The target is peptide deformylase from Spirochaetota.

Target sequence: MLNILTYGESILTEKANEITEFDQSLQRLIEEMHEAMQRDHGIGLAAPQVGTSKRLFIVGIDDEPLRVFINPHIVASSQETTELEEGCLSFPGLYFTVVRPLAVDIEAVDMHGKPFRISADGLLARVIQHEYDHLDGILFVDRVSPSKRKRALTHYGRMLKM

Starting nanobody sequence: QVQLVESGGALVQPGGSLRLSCAASGFTFSFRGMRWYRQAPGKEREWVAAISSSGRTTTYEDSVKGRFTISRDDARNTVYLQMNSLKPEDTAVYYCAAVGYGFSGLTRDPSVVQHWGQGTQVTVSS

Predicted structure:
């Protein structure tokens, strides 16, 4: 029964720790994160968003099998960028246009400790970059100008009032 | 500016067929799950069908399963609802809906809908 933390919680702005133990507690965490993501109808979720300072995120786009990224590293990014209006489970109701690389290559370890690498574009690349930022305490509002960030946070604060 | 514009609503006889279209603009259509809802006079708006952002998975409300087909054409930024074997109880205003970025296109929960169309009237009567 994991709760998804919202903006204001300090863990969301902190750098998460590498995972060194691939045990039953890690598997339970992944299962609980998956349940929390599905409950809130998300397509991506990072461990800091559930109060866990671990370098782990998951991606569940529609009917595709769940993807688990442990100790990930983005090893290449396209020079070409694209704009997308993003949302985040930690900012309910806030949508904001963010510019990111169109494509990325990411290396990671799966839940069994097996290394893998993928090349992603489109929606998958966007979700990967969004969730990867959470592991470094970077929120999507941090990916725009300071003035846009201030406006987004002011708007979000107004949404929370009544 | 985001727009969802439904078309194709008409008066049809029971047993007839109709195809609704919803043209989308102002957002990245291929990244969004899309849905149809309907609202009959004096009733709450209800979910009818959903299609995933990839187009590979579709789901339907039980009363329309086997009669209605949702599809999408990403090249035209358009979602369709093919309605066959129409019944008087299908009479409603039909709304196209786009799911917010970051949410699954397959959930039925209307709280994840970011954009609604204006609706198109379907009337099934003899």
């Amino acid at each position: 029964m994991l709760n998804i933390l919202t903006y204001g919680e300090s863990i969301l702005t902190e750098k998460a720790n590498e995972i060194t133990e691939f045990d039953q507690s890690l598997q339970r965490l992944i299962e609980e994160m998956h349940e929390a993501m599905q409950r809130d109808h998300g397509i991506g979720l990072a461990a800091p968003q559930v109060g866990t300072s671990k370098r782990l995120f998951i991606v569940g786009i529609d009917d595709e099998p769940l993807r688990v990224f442990i100790n990930p590293h983005i090893v290449a990014s396209s020079q070409e960028t694209t704009e997308l209006e993003e949302g985040c489970l930690s900012f309910p109701g806030l949508y904001f246009t963010v510019v990111r690389p169109l494509a990325v290559d990411i290396e990671a370890v799966d839940m069994h400790g097996k290394p893998f690498r993928i090349s992603a574009d489109g929606l998958l690349a966007r979700v990967i970059q969004h969730e990867y930022d959470h592991l470094d305490g970077i929120l999507f509002v941090d990916r725009v100008s300071p003035s846009k960030r201030k406006r987004a946070l002011t708007h979000y604060g107004r949404m929370l009032k009544m | 500016q985001v727009q969802l514009v439904e078309s194709g609503g008409a008066l049809v006889q029971p047993g007839g067929s109709l195809r609704l279209s919803c043209a989308a603009s102002g957002f990245t259509f291929s990244f969004r799950g899309m849905r149809w809802y309907r609202q009959a006079p004096g009733k709450e708006r209800e979910w009818v069908a959903a299609i995933s952002s990839s187009g590979r998975t579709t789901t339907y409300e039980d009363s329309v399963k086997g009669r209605f087909t949702i599809s999408r054409d990403d090249a035209r930024n358009t979602v369709y609802l093919q309605m066959n074997s129409l019944k008087p109880e299908d009479t409603a205003v039909y709304y196209c809906a786009a799911v917010g970025y970051g949410f699954s296109g397959l959930t039925r929960d209307p709280s994840v809908v970011q954009h609604w169309g204006q609706g198109t009237q379907v009337t099934v009567s003899s």

All structures and binding effects described here come from computation rather than experiment.

The first mutant, F31I (numbering is sequential along each chain), replaces a CDR1 phenylalanine that rests against target residues L84, G122 and L123. Predicted binding is weaker, so the starting design remains the template, the best design so far. The isoleucine cannot be placed with confidence, but a smaller, branched side chain probably covers this nonpolar patch less well than a flat ring.

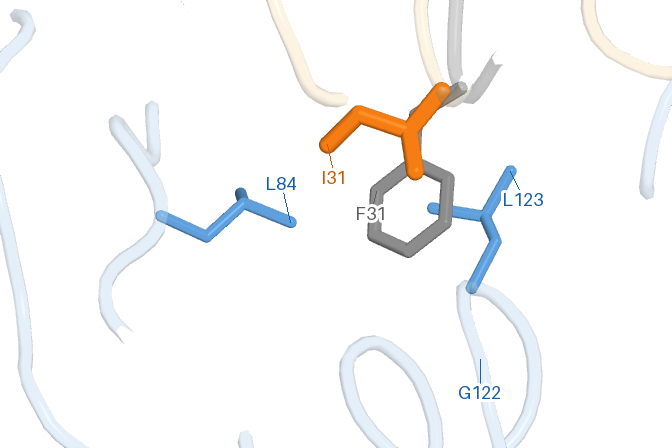
F31I beside target L84, G122 and L123, with the old side chain in gray, the new one in orange and target residues in blue. In every panel, a dashed line is a polar contact in that particular model; the text goes by what most predictions agree on, which may be fewer bonds.

In CDR3, V112W substitutes tryptophan for a valine that lies against the target loop residue H41. The substitution weakens predicted binding. No reliable binding geometry emerges, and the indole may simply be too bulky for the space beside the histidine.

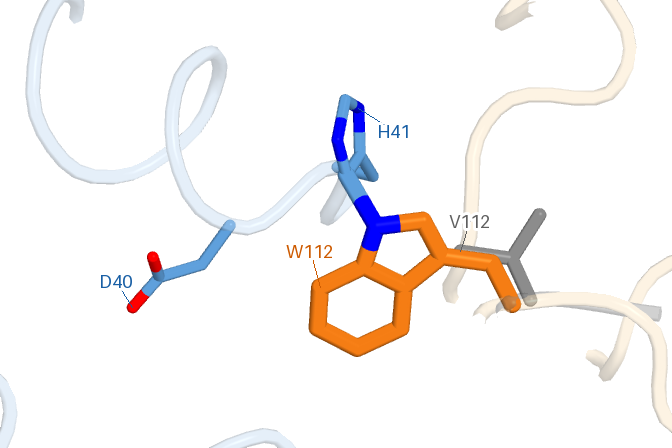
V112W with target D40 and H41.

D109Y alters a CDR3 aspartate that only grazes the same target histidine. This mutant is also predicted to bind more weakly than the template. Its contacts are uncertain, and the marginal contact of the original residue does not explain the loss.

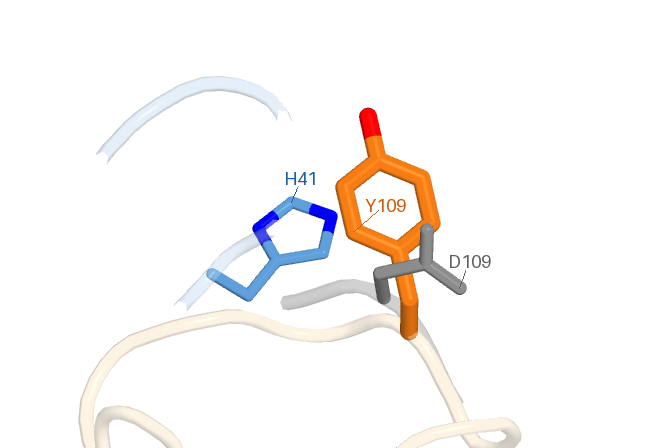
D109Y next to target H41.

Y101A removes the ring of a CDR3 tyrosine that lies across target L84, E86, G87, L123 and R126. Predicted binding is much weaker. The model settles on no dependable pose; presumably alanine gives up a broad contact surface and offers nothing in return.

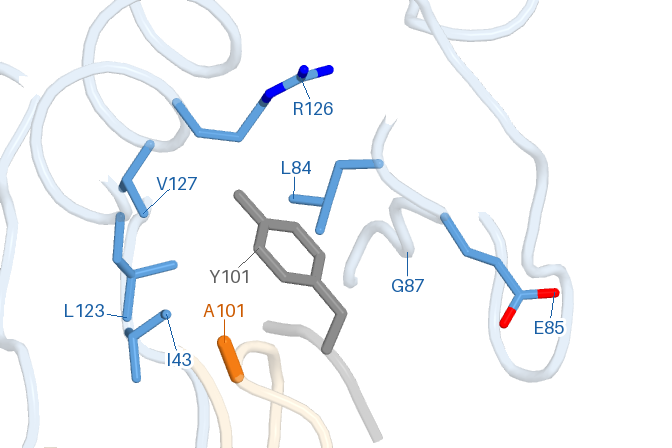
Y101A overlaid on the template's pose, with target residues including L84, G87, L123 and R126.

Y101P exchanges the same tyrosine, with the same contacts, for proline. Predicted binding becomes much stronger, and this mutant is the new template. The proline sits against the target strand residues E85 and E86 and the loop residue Y95. Elsewhere, binder T28 gains contact with target L84, and binder F103 with target Y95. Given the alanine result, merely removing bulk is an unlikely explanation. Proline's ring restricts the backbone and may hold CDR3 in a shape that suits this surface.

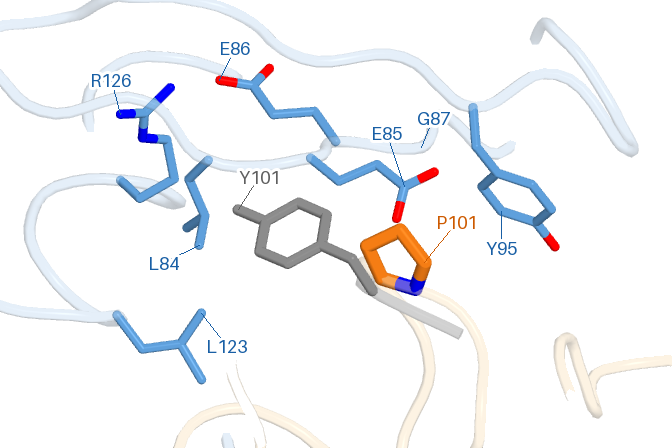
Y101P among target residues including L84, E85, E86 and Y95.

G102N adds a side chain to the next CDR3 residue, a glycine whose backbone hydrogen-bonds to that of target I43. The mutant is predicted to bind far more weakly. Its placement is unresolved, but so close an approach between main chains probably leaves little room for a side chain, or requires backbone angles that favor glycine.

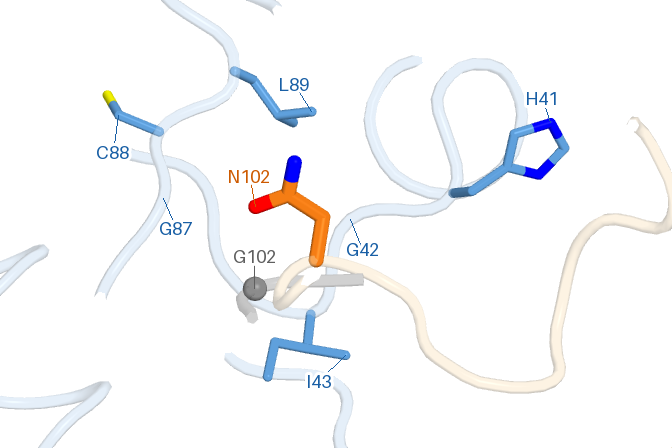
G102N superimposed on the template's pose, near target H41 to I43 and G87 to L89.

The CDR1 arginine replaced in R32K forms a salt bridge with target E85 in the template. Although the charge is conserved, predicted binding is much weaker. No contacts can be assigned securely to the lysine. The glutamate may need the reach of arginine's flat guanidinium group and its capacity for paired hydrogen bonds.

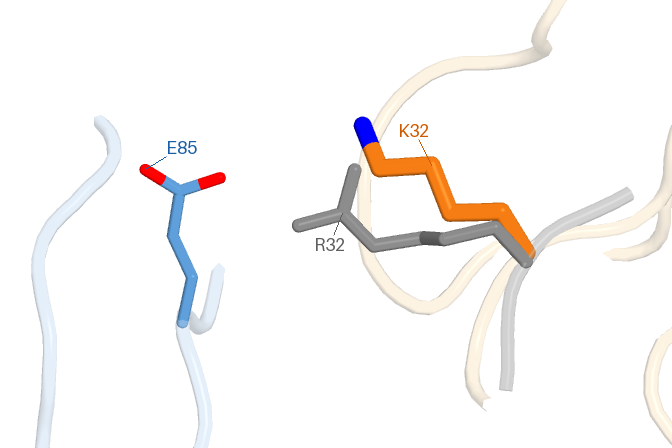
R32K with target E85.

F31V revisits the CDR1 phenylalanine, which still covers target L84, G122 and L123. Valine weakens predicted binding sharply and leaves the binding geometry in doubt. Isoleucine and valine were tried on different templates, but both results suggest that a small, β-branched side chain cannot stand in for the ring, however hydrophobic it is.

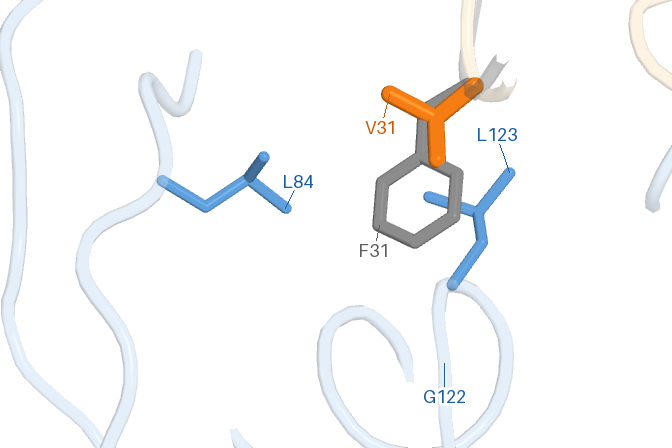
F31V laid over the template's pose, beside target L84, G122 and L123.

P101K puts lysine in place of the CDR3 proline that contacts target E85, E86 and Y95. The result is far weaker predicted binding, with no well-defined pose. A positive charge might seem suited to the nearby glutamates, but any attraction apparently fails to make up for the compact shape and rigidity of proline.

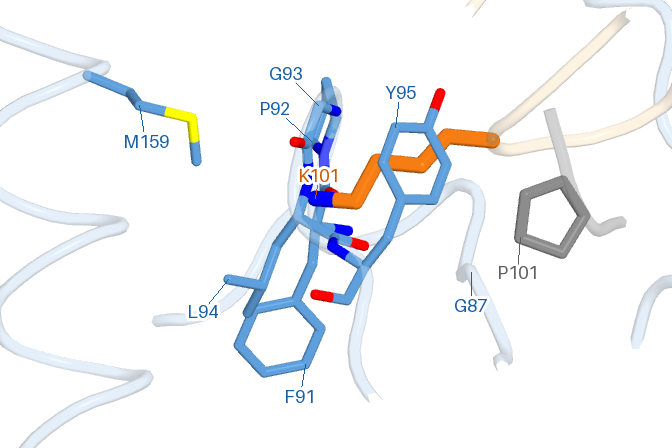
P101K overlaid on the template's pose, with target residues including G87, P92, G93 and Y95.

F103P introduces proline at a CDR3 position whose phenylalanine touches target H41, L89 and Y95. Binding is predicted to be much weaker. The new contacts cannot be established, though proline probably lacks the reach to span these loop residues and may distort the backbone hydrogen bonds made on either side of it.

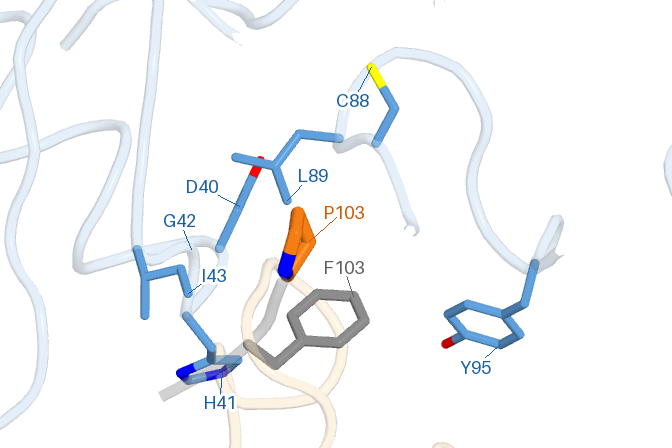
F103P superimposed on the template's pose, with target residues including H41, L89 and Y95.

In CDR2, S52H changes a serine that sits against the target loop residue D62. Predicted binding weakens greatly. The histidine has no trustworthy placement, and a plausible reading is that its ring crowds a spot where CDR2 comes close to the target.

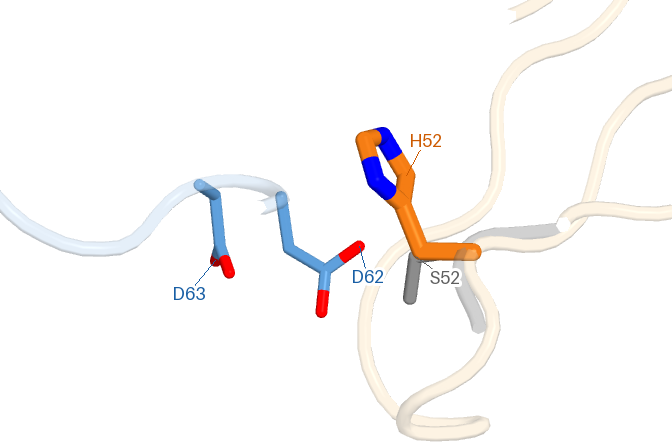
S52H laid over the template's pose, near target D62 and D63.

S54G removes the side chain of another CDR2 serine, one that only brushes target D62. Predicted binding is stronger, and the substitution joins Y101P in the template. The glycine itself makes only a glancing contact with target D63, but its neighbors rearrange. Binder S52 and R56 gain hydrogen bonds to D63, those of R56 involving backbone atoms, while R56 loses a salt bridge with target E64 and binder T57 no longer packs against D63. Glycine's flexibility may let CDR2 settle into a better hydrogen-bonding arrangement.

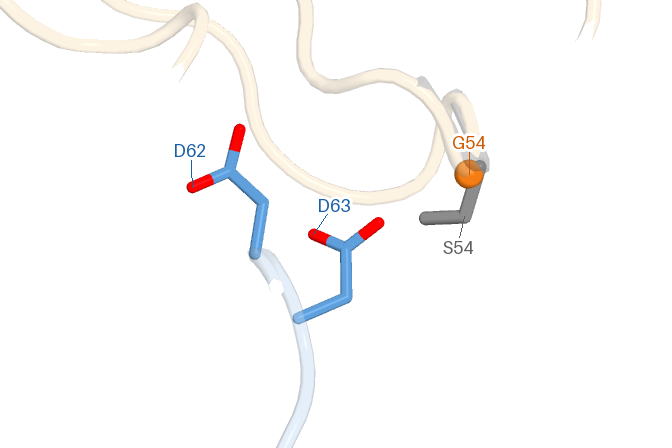
S54G beside target D62 and D63.

S104V replaces a CDR3 serine that pairs its backbone with that of target H41 and also hydrogen-bonds to target D62. Against the updated template, predicted binding is far weaker. The mutant's pose is uncertain. Valine has no hydroxyl to offer the aspartate, and its branching may also hinder the backbone pairing.

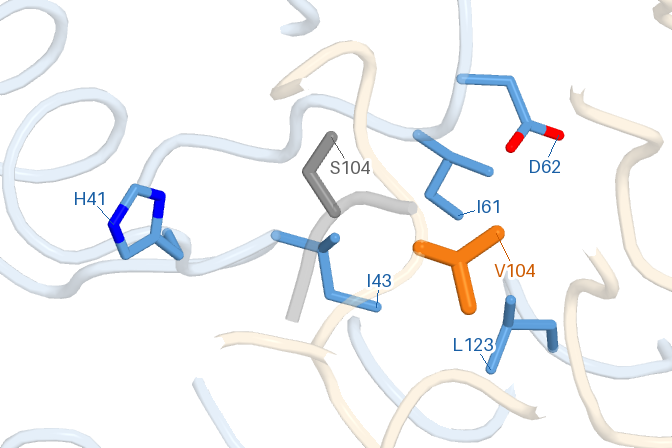
S104V with target residues including H41, I43 and D62.

With P101N, asparagine takes the place of the CDR3 proline lying on target E85, E86 and Y95. Much weaker predicted binding follows, and the interface cannot be modelled reliably. Alanine, lysine and asparagine differ in size and polarity, yet all fare poorly here, which suggests that the benefit is specific to proline's ring.

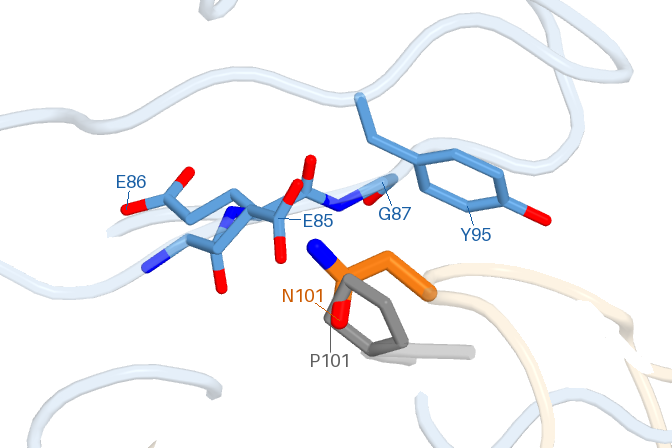
P101N overlaid on the template's pose, with target E85, E86, G87 and Y95.

T57R alters a CDR2 threonine that hydrogen-bonds to target D63 through both backbone and side chain. Predicted binding is essentially unchanged, and the template keeps its threonine. The arginine retains the backbone bond and rests against D63, while the side-chain bond disappears, as does a backbone bond from binder R56 to D63. The added contact and positive charge may roughly offset these losses.

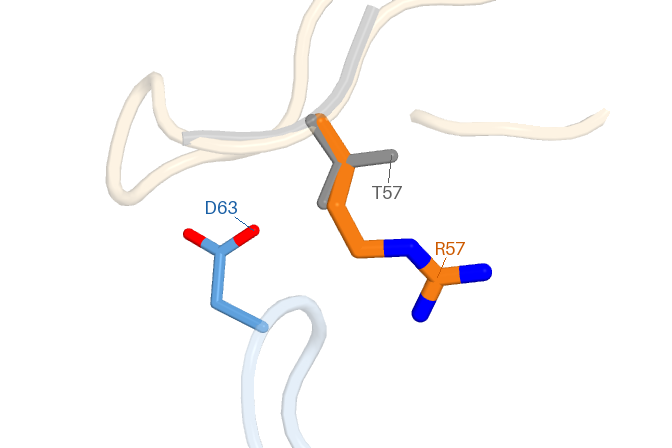
T57R next to target D63.

F103Y adds a hydroxyl to the CDR3 ring that contacts target H41, L89 and Y95. This strengthens predicted binding, and the mutant becomes the template. The tyrosine touches the same residues with no new hydrogen bond evident, so the contacts do not account for the gain. Taken with F103P, the result is consistent with a preference for an aromatic ring here.

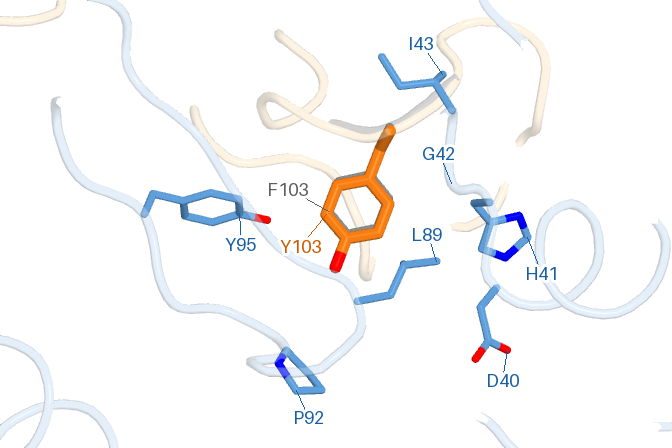
F103Y among target residues including H41, L89, P92 and Y95.

G54D places aspartate at the CDR2 glycine that lightly touches target D63. The mutant is predicted to bind much more weakly. Its carboxylate lies near the like charge of target E64, and although binder S53 gains a hydrogen bond to target D62, binder S52 and R56 lose their bonds to D63. Charge repulsion and the loss of the arrangement seen with glycine probably both contribute.

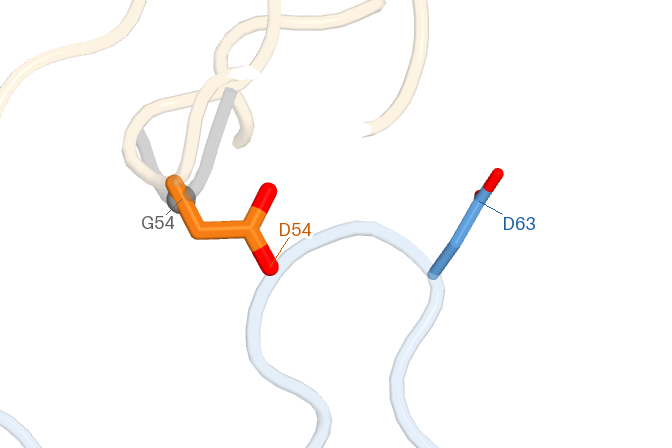
G54D with target D63.

L106H replaces a CDR3 leucine that leans on target D62. Predicted binding is weaker, so the leucine stays. The histidine only skims target D62 and D63, while binder S53 gains backbone and side-chain hydrogen bonds to D62. These bonds apparently do not compensate for the lost packing.

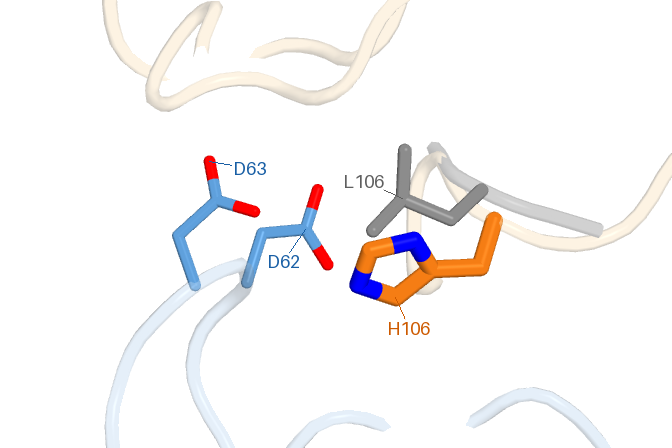
L106H beside target D62 and D63.

The best design overall is Y101P/S54G/F103Y. Its predicted binding is much stronger than that of the starting nanobody, and its interface is modelled with confidence.

Final sequence: QVQLVESGGALVQPGGSLRLSCAASGFTFSFRGMRWYRQAPGKEREWVAAISSGGRTTTYEDSVKGRFTISRDDARNTVYLQMNSLKPEDTAVYYCAAVGPGYSGLTRDPSVVQHWGQGTQVTVSS

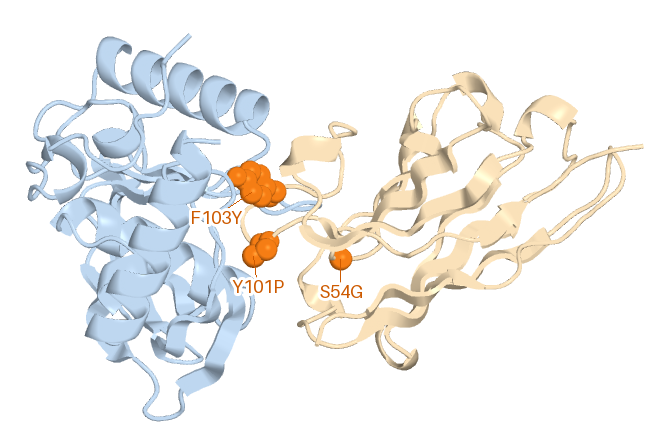
The final complex, with the target in pale blue, the binder in pale orange and the substitutions Y101P/S54G/F103Y as orange spheres.

The predictions favor a binder whose CDR3 fits closely against the target's main chain. Binder G102 and S104 make backbone hydrogen bonds with target I43 and H41, respectively, and are best kept small. Proline is preferred at position 101, against target E85, E86 and Y95, and an aromatic ring at 103, with tyrosine ahead of phenylalanine, against target H41, L89 and Y95. Binder T107, D109 and V112 gather around target H41, binder L106 rests on target D62, and binder Q114 reaches target E85 and Y95.

In CDR1, the favored residues are phenylalanine at 31, covering target L84, G122 and L123, and arginine at 32, pairing with target E85. CDR2 meets the acidic target loop at D62 and D63 largely through hydrogen bonds from S52, R56 and T57. It does best with a small residue at 52 and glycine at 54, whereas 57 accepts either threonine or arginine.

The predictions disfavor added bulk at binder positions 52, 102, 104, 109 and 112, loss of the aromatic rings at 31 and 103, histidine at 106, and a negative charge at 54 beside the acidic loop. Alanine, lysine and asparagine at 101 are also best avoided, as is lysine at 32, where matching the charge alone does not appear to be enough.